The target is a bacterial toxin of the BrnT family, with the sequence: MLSFAWDDRKAAANLAKHGVGFTEATEAFHDPYGVELIDDRFDYGEDRFIIIAMARNRCLTVAYAESNDAVRLISARPSTRTEQDAYFKAQG

The starting binder is a nanobody of 115 residues, with the sequence: EVQLVESGGGLVQAGESLRLSCAASGSSSSIKRAGWYRQPPGKQREGVAAINFVDVTNYAESVKGRFAISKANAKNTVYLQMNSLRPEDTAVYYCKVMIDLNFYWGQGTQVTVSS

The predicted pose of the binder on its target:
Amino acid sequence: MLSFAWDDRKAAANLAKHGVGFTEATEAFHDPYGVELIDDRFDYGEDRFIIIAMARNRCLTVAYAESNDAVRLISARPSTRTEQDAYFKAQG
Amino acid sequence: EVQLVESGGGLVQAGESLRLSCAASGSSSSIKRAGWYRQPPGKQREGVAAINFVDVTNYAESVKGRFAISKANAKNTVYLQMNSLRPEDTAVYYCKVMIDLNFYWGQGTQVTVSS
Repeated sequence: MLSFAWDDRKAAANLAKHGVGFTEATEAFHDPYGVELIDDRFDYGEDRFIIIAMARNRCLTVAYAESNDAVRLISARPSTRTEQDAYFKAQG
Repeated sequence: EVQLVESGGGLVQAGESLRLSCAASGSSSSIKRAGWYRQPPGKQREGVAAINFVDVTNYAESVKGRFAISKANAKNTVYLQMNSLRPEDTAVYYCKVMIDLNFYWGQGTQVTVSS
């Protein structure tokens, strides 16, 4: 069973800004076709990752960190067209 | 109960290659997604490579062109081929696999690259 964690105030802000609840975002992690990216663009002081995957009926882009066998959600949003293209092109 | 067996680590000289393996047993279901992570001495664990069900791969910039992740679904095994090894690749390497909506971590295998 995968453990998820997040700050409730950040989850509420994410829902207001992007229309994506973090509970919905957790479903992206169970997509076998999810595309995980290692986010090393900046020195975040921690490992950061991005998964582009389906949650319910839409493609989401979820930023997260890994810690102590838990996934800490940072942000979640509907995927851009470019990200959706990368996700569906990878499936062939 | 799923059990992961990691192997292939060790001590090598710079420029040499190693192949890590991570074999899952205790489930008839196949690995859906997997990744390799590493923890260098005195640093936090970092992502190295990831692979999904249809073998789409992604890599940390520092290992692109040198490392290759793959899996063999018939053997329920994930691999990391590490070529052109450098001293900065020295770390404990961990595999992580998704089987039946659950994630499992290996116990880690030491890779040491001497100059």

The site centres on the target's helical residues Phe29 and His30 and the loop that follows, from Asp31 to Ile38. Nearby lie Met1 and Leu2, a strand surface bearing Phe49, Tyr64, Glu66 and Val71, an acidic stretch from Asp40 to Asp47, and the helical residue Ala90. The nanobody meets this surface with all three CDR loops and part of its framework. Its residues are numbered sequentially, without an antibody numbering scheme. Every structure and every effect on binding described here is predicted by computation, not measured.

Each candidate is made from the baseline, the best design up to that point, and is compared with it. The first combines N58R in CDR2 with F103L in CDR3, and predicted binding is greatly reduced. In the baseline, binder Asn58 hydrogen-bonds to the backbone of target Glu36 and rests against Glu36 and Leu37, while binder Phe103 touches target Leu2. Arginine may be too long for the first role and leucine too small for the second, but the candidate yields no reliable complex to examine, and either could be responsible.

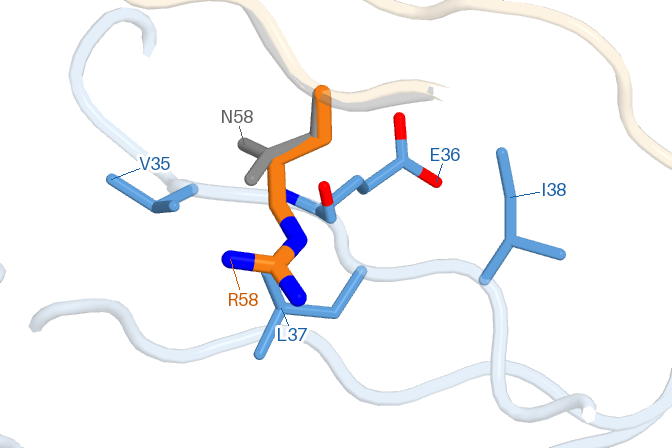
N58R laid onto the baseline pose near target Glu36 and Leu37, with the old side chain gray, the new one orange and target residues blue, as in all close-ups. These views use one predicted model apiece and draw its polar contacts as dashes; a bond that most other predictions lack is treated as absent in the text.

With V54I in CDR2, predicted affinity decreases sharply. Binder Val54 lies against target Tyr33, and isoleucine adds only one methylene group. The fit may leave no spare room, although without a credible model of the new complex the size of the effect is unexplained.

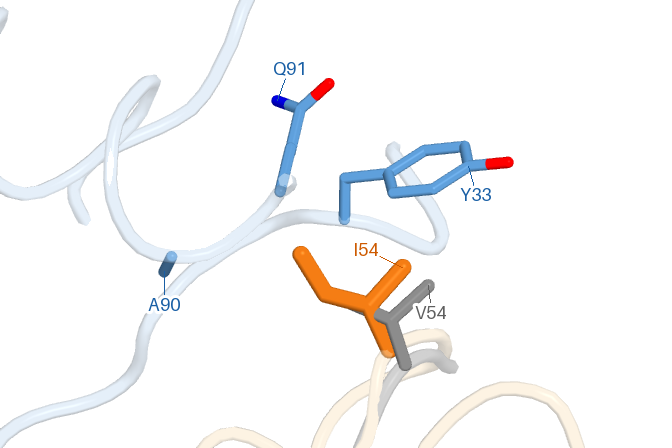
V54I laid onto the baseline pose, with target Tyr33, Ala90 and Gln91.

Pairing N58K with the CDR3 replacement L101Q leaves predicted binding much reduced, and the binder cannot be placed with confidence. Lysine substitutes a long, flexible cation for the short amide that bonds to the backbone of target Glu36. Glutamine puts a polar group where binder Leu101 leans on target His30. Both are plausible liabilities, and their effects cannot be separated.

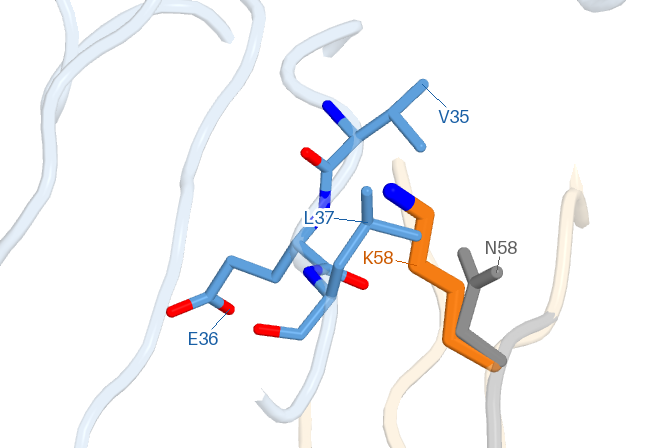
N58K laid onto the baseline pose, with target Val35, Glu36 and Leu37.

The next candidate carries K32R in CDR1 together with L101F, and its predicted affinity decreases steeply. Binder Lys32 and Leu101 touch target Pro32 and His30, respectively. Each replacement keeps the general character of the side chain while adding bulk, so crowding is conceivable, but no dependable structure emerges to test the idea.

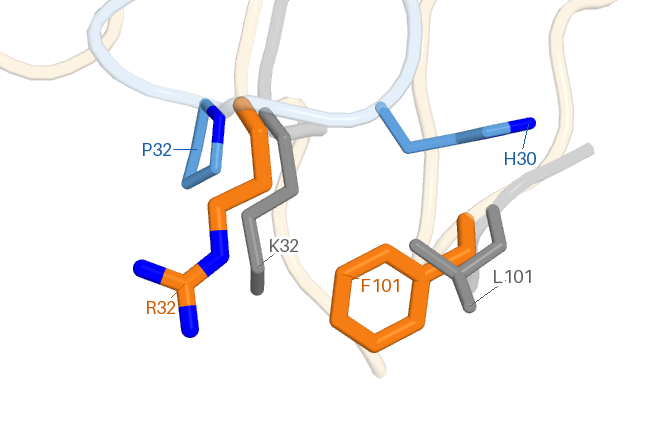
L101F and K32R, with target His30 and Pro32.

When K32F is combined with Y59R in CDR2, predicted binding is improved. Where binder Lys32 reached only target Pro32, phenylalanine lies against His30, Asp31 and Pro32. A flat aromatic ring is a natural partner for the rings of proline and histidine. Binder position 59 only grazes target Ile38, whether as tyrosine or arginine, so the contacts point to Phe32, though neither replacement is tested alone.

Other contacts adjust as well. Binder Arg33 shifts a backbone hydrogen bond from target Asp31 to Gly34 and leans on Glu36 instead of Pro32 and Gly34, while binder Gln44 reaches target Asp43. This candidate becomes the baseline, carrying both replacements forward.

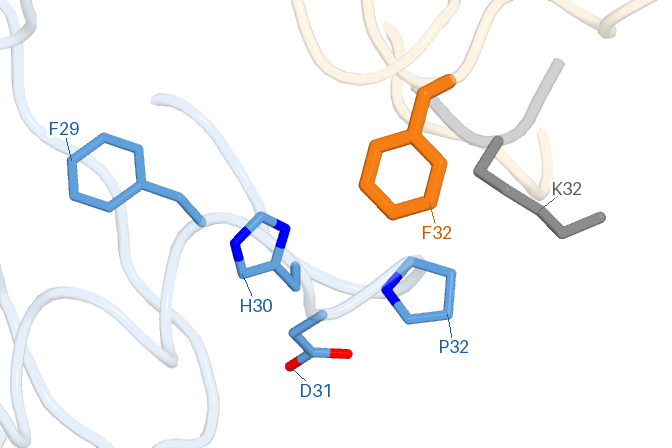
K32F, with target Phe29, His30, Asp31 and Pro32.

F53R, in CDR2, gives a decrease in predicted affinity. Like the phenylalanine, the arginine touches target Pro32 and shares a main-chain hydrogen bond with it, and binder Arg33 even recovers its bond to target Asp31. The contacts therefore do not explain the loss. An aromatic face may simply suit the proline somewhat better than a flexible, charged chain.

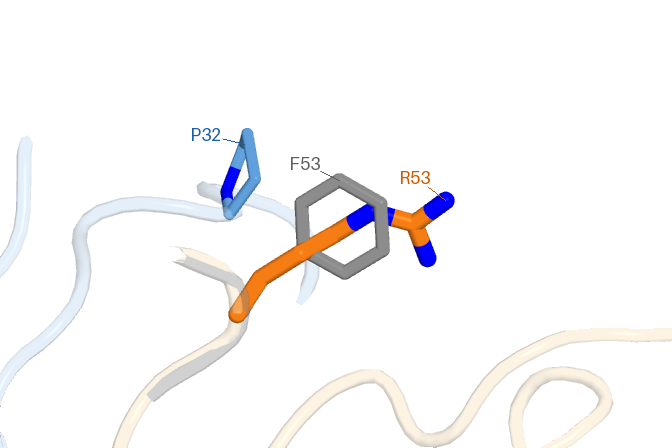
F53R beside target Pro32.

Two CDR3 replacements, K96T and N102G, together leave predicted binding severely reduced. In the baseline, binder Lys96 forms a salt bridge with target Glu66 and a hydrogen bond with Tyr64, while binder Asn102 touches target Met1 and bonds to its backbone. Threonine has neither the charge nor the reach of lysine, and glycine has no side chain. Either loss might explain why no convincing complex forms in the model.

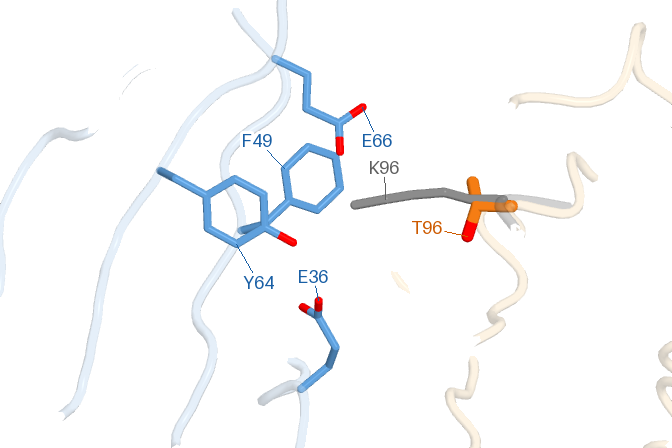
K96T laid onto the baseline pose, with target Glu36, Phe49, Tyr64 and Glu66.

With K96R alone, predicted affinity increases. Arginine retains the salt bridge to target Glu66 and exchanges the Tyr64 hydrogen bond for contact with Phe49. Its broad, planar guanidinium group can pair with a carboxylate and lie against an aromatic ring, which probably suits this mixed surface. Elsewhere, binder Arg33 moves its hydrogen bond from target Gly34 back to Asp31, and binder Phe103 loses touch with target Glu66. Arg96 joins the baseline.

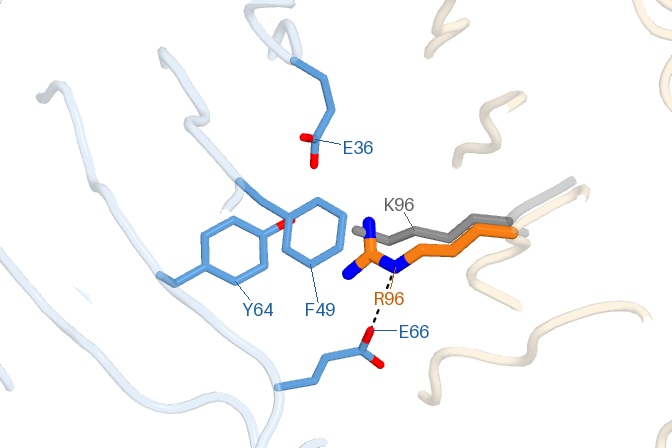
K96R, with target Glu36, Phe49, Tyr64 and Glu66.

Introducing two tryptophans, F32W and L101W, reduces predicted binding. Binder Trp32 keeps contact with target Pro32 but loses His30 and Asp31. Binder Trp101 preserves the leucine's contact with target Met1 and its main-chain bond to Leu2, and also reaches His30. The larger ring at position 32 thus touches fewer residues, a possible cause of the decline, although the two tryptophans may also be competing for space around His30.

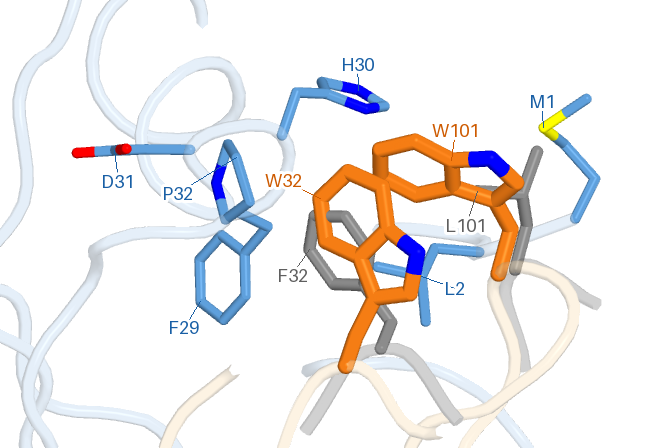
L101W and F32W, with target Met1, Leu2 and Phe29 through Pro32.

For V54Y combined with R96V, the decrease in predicted affinity is large, and the binder's placement is uncertain. Tyrosine greatly enlarges the side chain facing target Tyr33, where isoleucine already fared poorly. Valine removes the cation that pairs with target Glu66. Each has a reasonable claim to the loss.

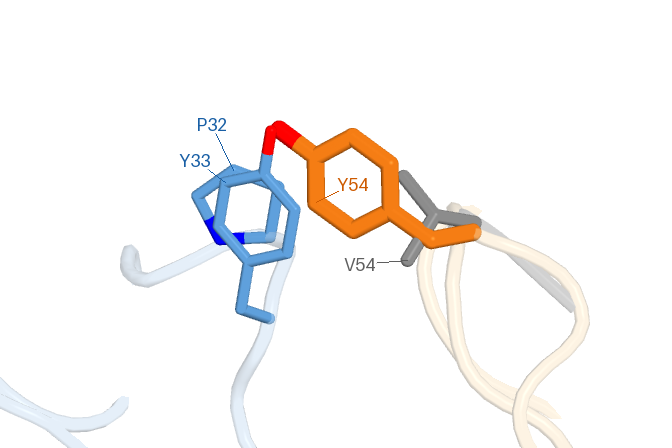
V54Y laid onto the baseline pose, with target Pro32 and Tyr33.

Predicted binding is also greatly reduced by R96N with L101P, which gives no trustworthy complex. Asparagine cannot form the salt bridge to target Glu66. Proline lacks a backbone NH and restricts the shape of a loop, so it could disturb the main-chain hydrogen bond between binder position 101 and target Leu2. Their separate contributions are unknown.

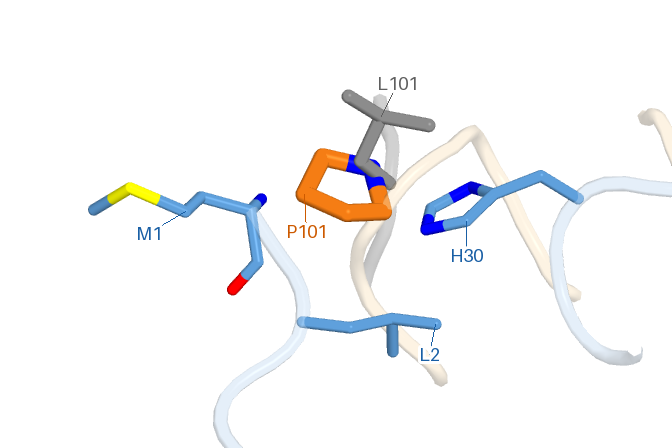
L101P laid onto the baseline pose, with target Met1, Leu2 and His30.

F53Y leaves predicted binding essentially unchanged. Tyrosine keeps an aromatic ring against target Pro32 and restores a main-chain hydrogen bond to it that the current baseline lacks. The added hydroxyl finds no partner on the target. The two rings appear interchangeable here, and the baseline keeps phenylalanine.

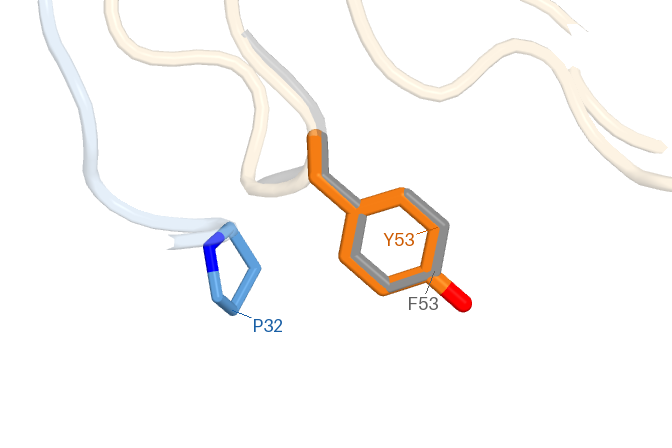
F53Y beside target Pro32.

The CDR1 replacement R33K causes a large decrease in predicted affinity. Binder Arg33 hydrogen-bonds to the backbone of both target Phe29 and Asp31 while lying against Glu36. Lysine keeps the charge, but its single amino group is less able to span separate carbonyls. Although the new complex is too uncertain to inspect, the result suggests that arginine's reach and arrangement of donors matter beyond its charge.

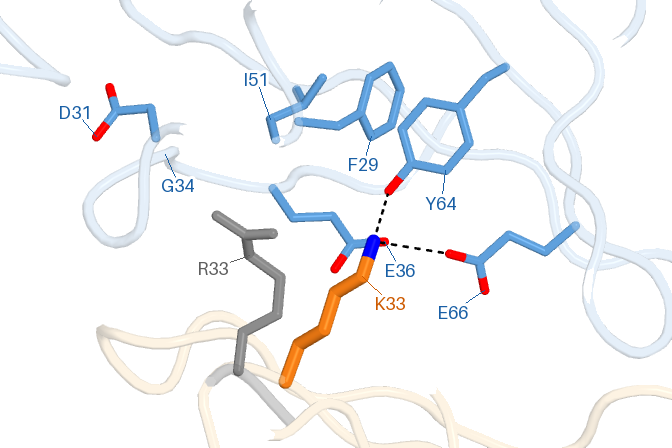
R33K, with target residues including Phe29, Asp31, Gly34 and Glu36.

In the candidate bearing F53V and N58D, predicted binding is reduced. Binder Val53 touches target Pro32 and Tyr33. Binder Asp58 gives up the hydrogen bond to the backbone of target Glu36, bonding to that of Ile38 and touching Leu37 instead. Binder Arg33 gains a salt bridge with Glu36, but among other shifts, binder Phe32 and Phe103 lose contact with target His30 and Val71, respectively. The missing aromatic ring or the extra negative charge beside an acidic loop could account for the result.

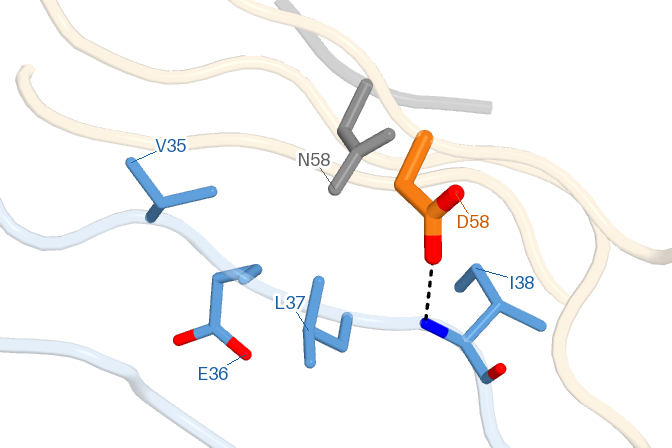
N58D, with target Val35, Glu36, Leu37 and Ile38.

A50R in CDR2, together with N102W, lowers predicted affinity. Binder Ala50 touches only target Glu36, whereas arginine forms salt bridges with Glu36 and Glu66, bonds to Tyr64 and touches Ile38 and Phe49. Binder Trp102 makes firmer contact with target Met1 than the asparagine did. Amid other rearrangements, however, binder Arg33 loses its bond to target Phe29, and binder Arg45 its salt bridge with target Asp47. The bulky newcomers may gain their contacts at the expense of better ones.

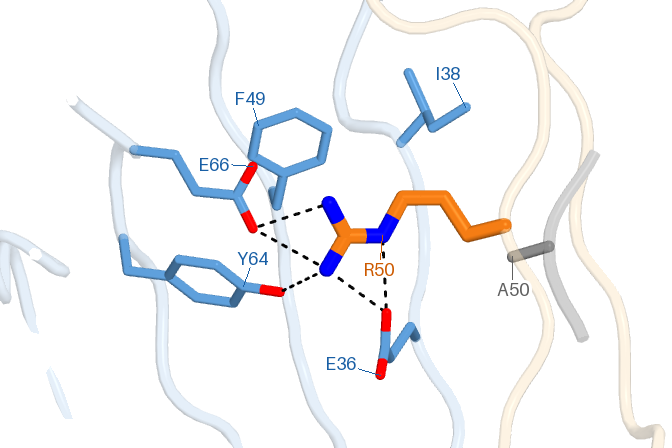
A50R, with target Glu36, Ile38, Phe49, Tyr64 and Glu66.

After V56I in CDR2, predicted binding is about the same. Isoleucine keeps the valine's contact with target Ala90 and extends to Gln91. The extra methylene that fared so poorly at binder position 54 evidently has room here, but brings no clear benefit and is not retained.

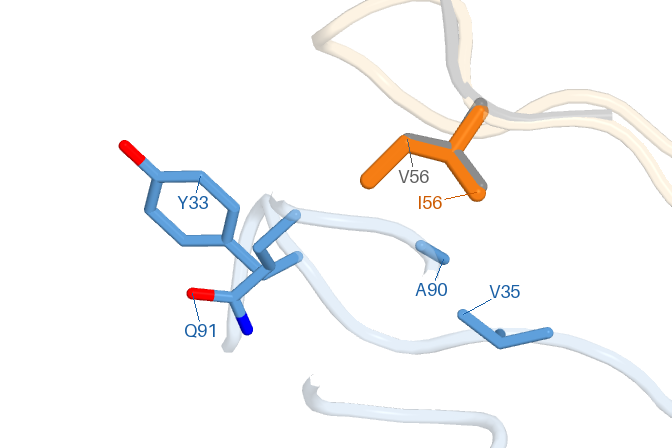
V56I, with target Tyr33, Val35, Ala90 and Gln91.

Combining F53R with F103Y produces no clear change in predicted affinity. Binder Arg53 again touches target Pro32 and bonds to its main chain. Binder Tyr103 preserves the ring's contacts with target Leu2 and Val71 and adds a hydrogen bond to Glu36. That bond might offset a cost of Arg53, but F53R alone was tested on an earlier baseline, so compensation is only a possibility. The baseline stands.

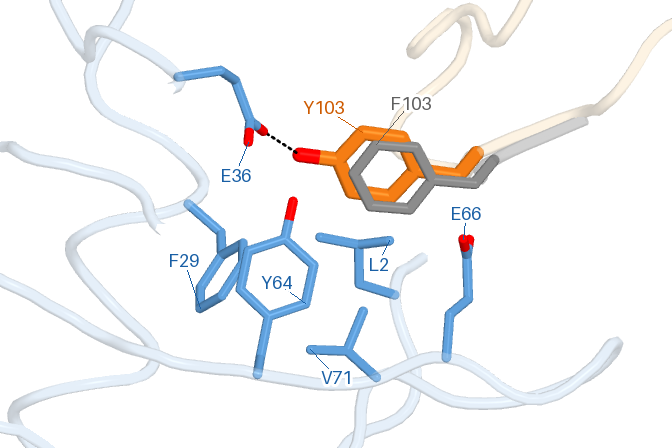
F103Y, with target residues including Leu2, Glu36 and Val71.

The best design overall carries K32F, Y59R and K96R. Its predicted binding is improved over the starting nanobody, and its interface is modelled with moderate confidence. Its sequence is: EVQLVESGGGLVQAGESLRLSCAASGSSSSIFRAGWYRQPPGKQREGVAAINFVDVTNRAESVKGRFAISKANAKNTVYLQMNSLRPEDTAVYYCRVMIDLNFYWGQGTQVTVSS

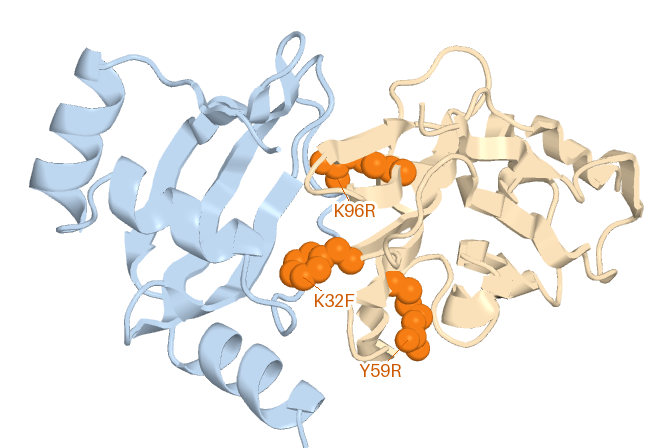
The final complex, with the target pale blue, the binder pale orange and the side chains that differ from the start shown as orange spheres.

Against this target, the predictions most clearly favor two binder arginines: Arg33, bonding to the backbone of target Phe29 and Asp31, and Arg96, pairing with target Glu66 beside Phe49. Lysine does less well at both, especially at 33. They also favor a compact valine at binder position 54 against target Tyr33 and, on evidence from paired replacements, phenylalanine at 32 across target His30 to Pro32. Phenylalanine or tyrosine serves at 53, and valine or isoleucine at 56.

More tentatively, the predictions support keeping binder Asn58 for the backbone of target Glu36, Leu101 beside the target's N-terminus, and an aromatic ring at 103 against target Leu2 and Val71. Enlarging position 54 is best avoided, and every candidate that removes the charge at 96 or adds one at 58 fares worse, though always alongside another replacement. Added bulk at 50, 101 or 102 offers no predicted advantage in the pairs tried, even where it creates new contacts.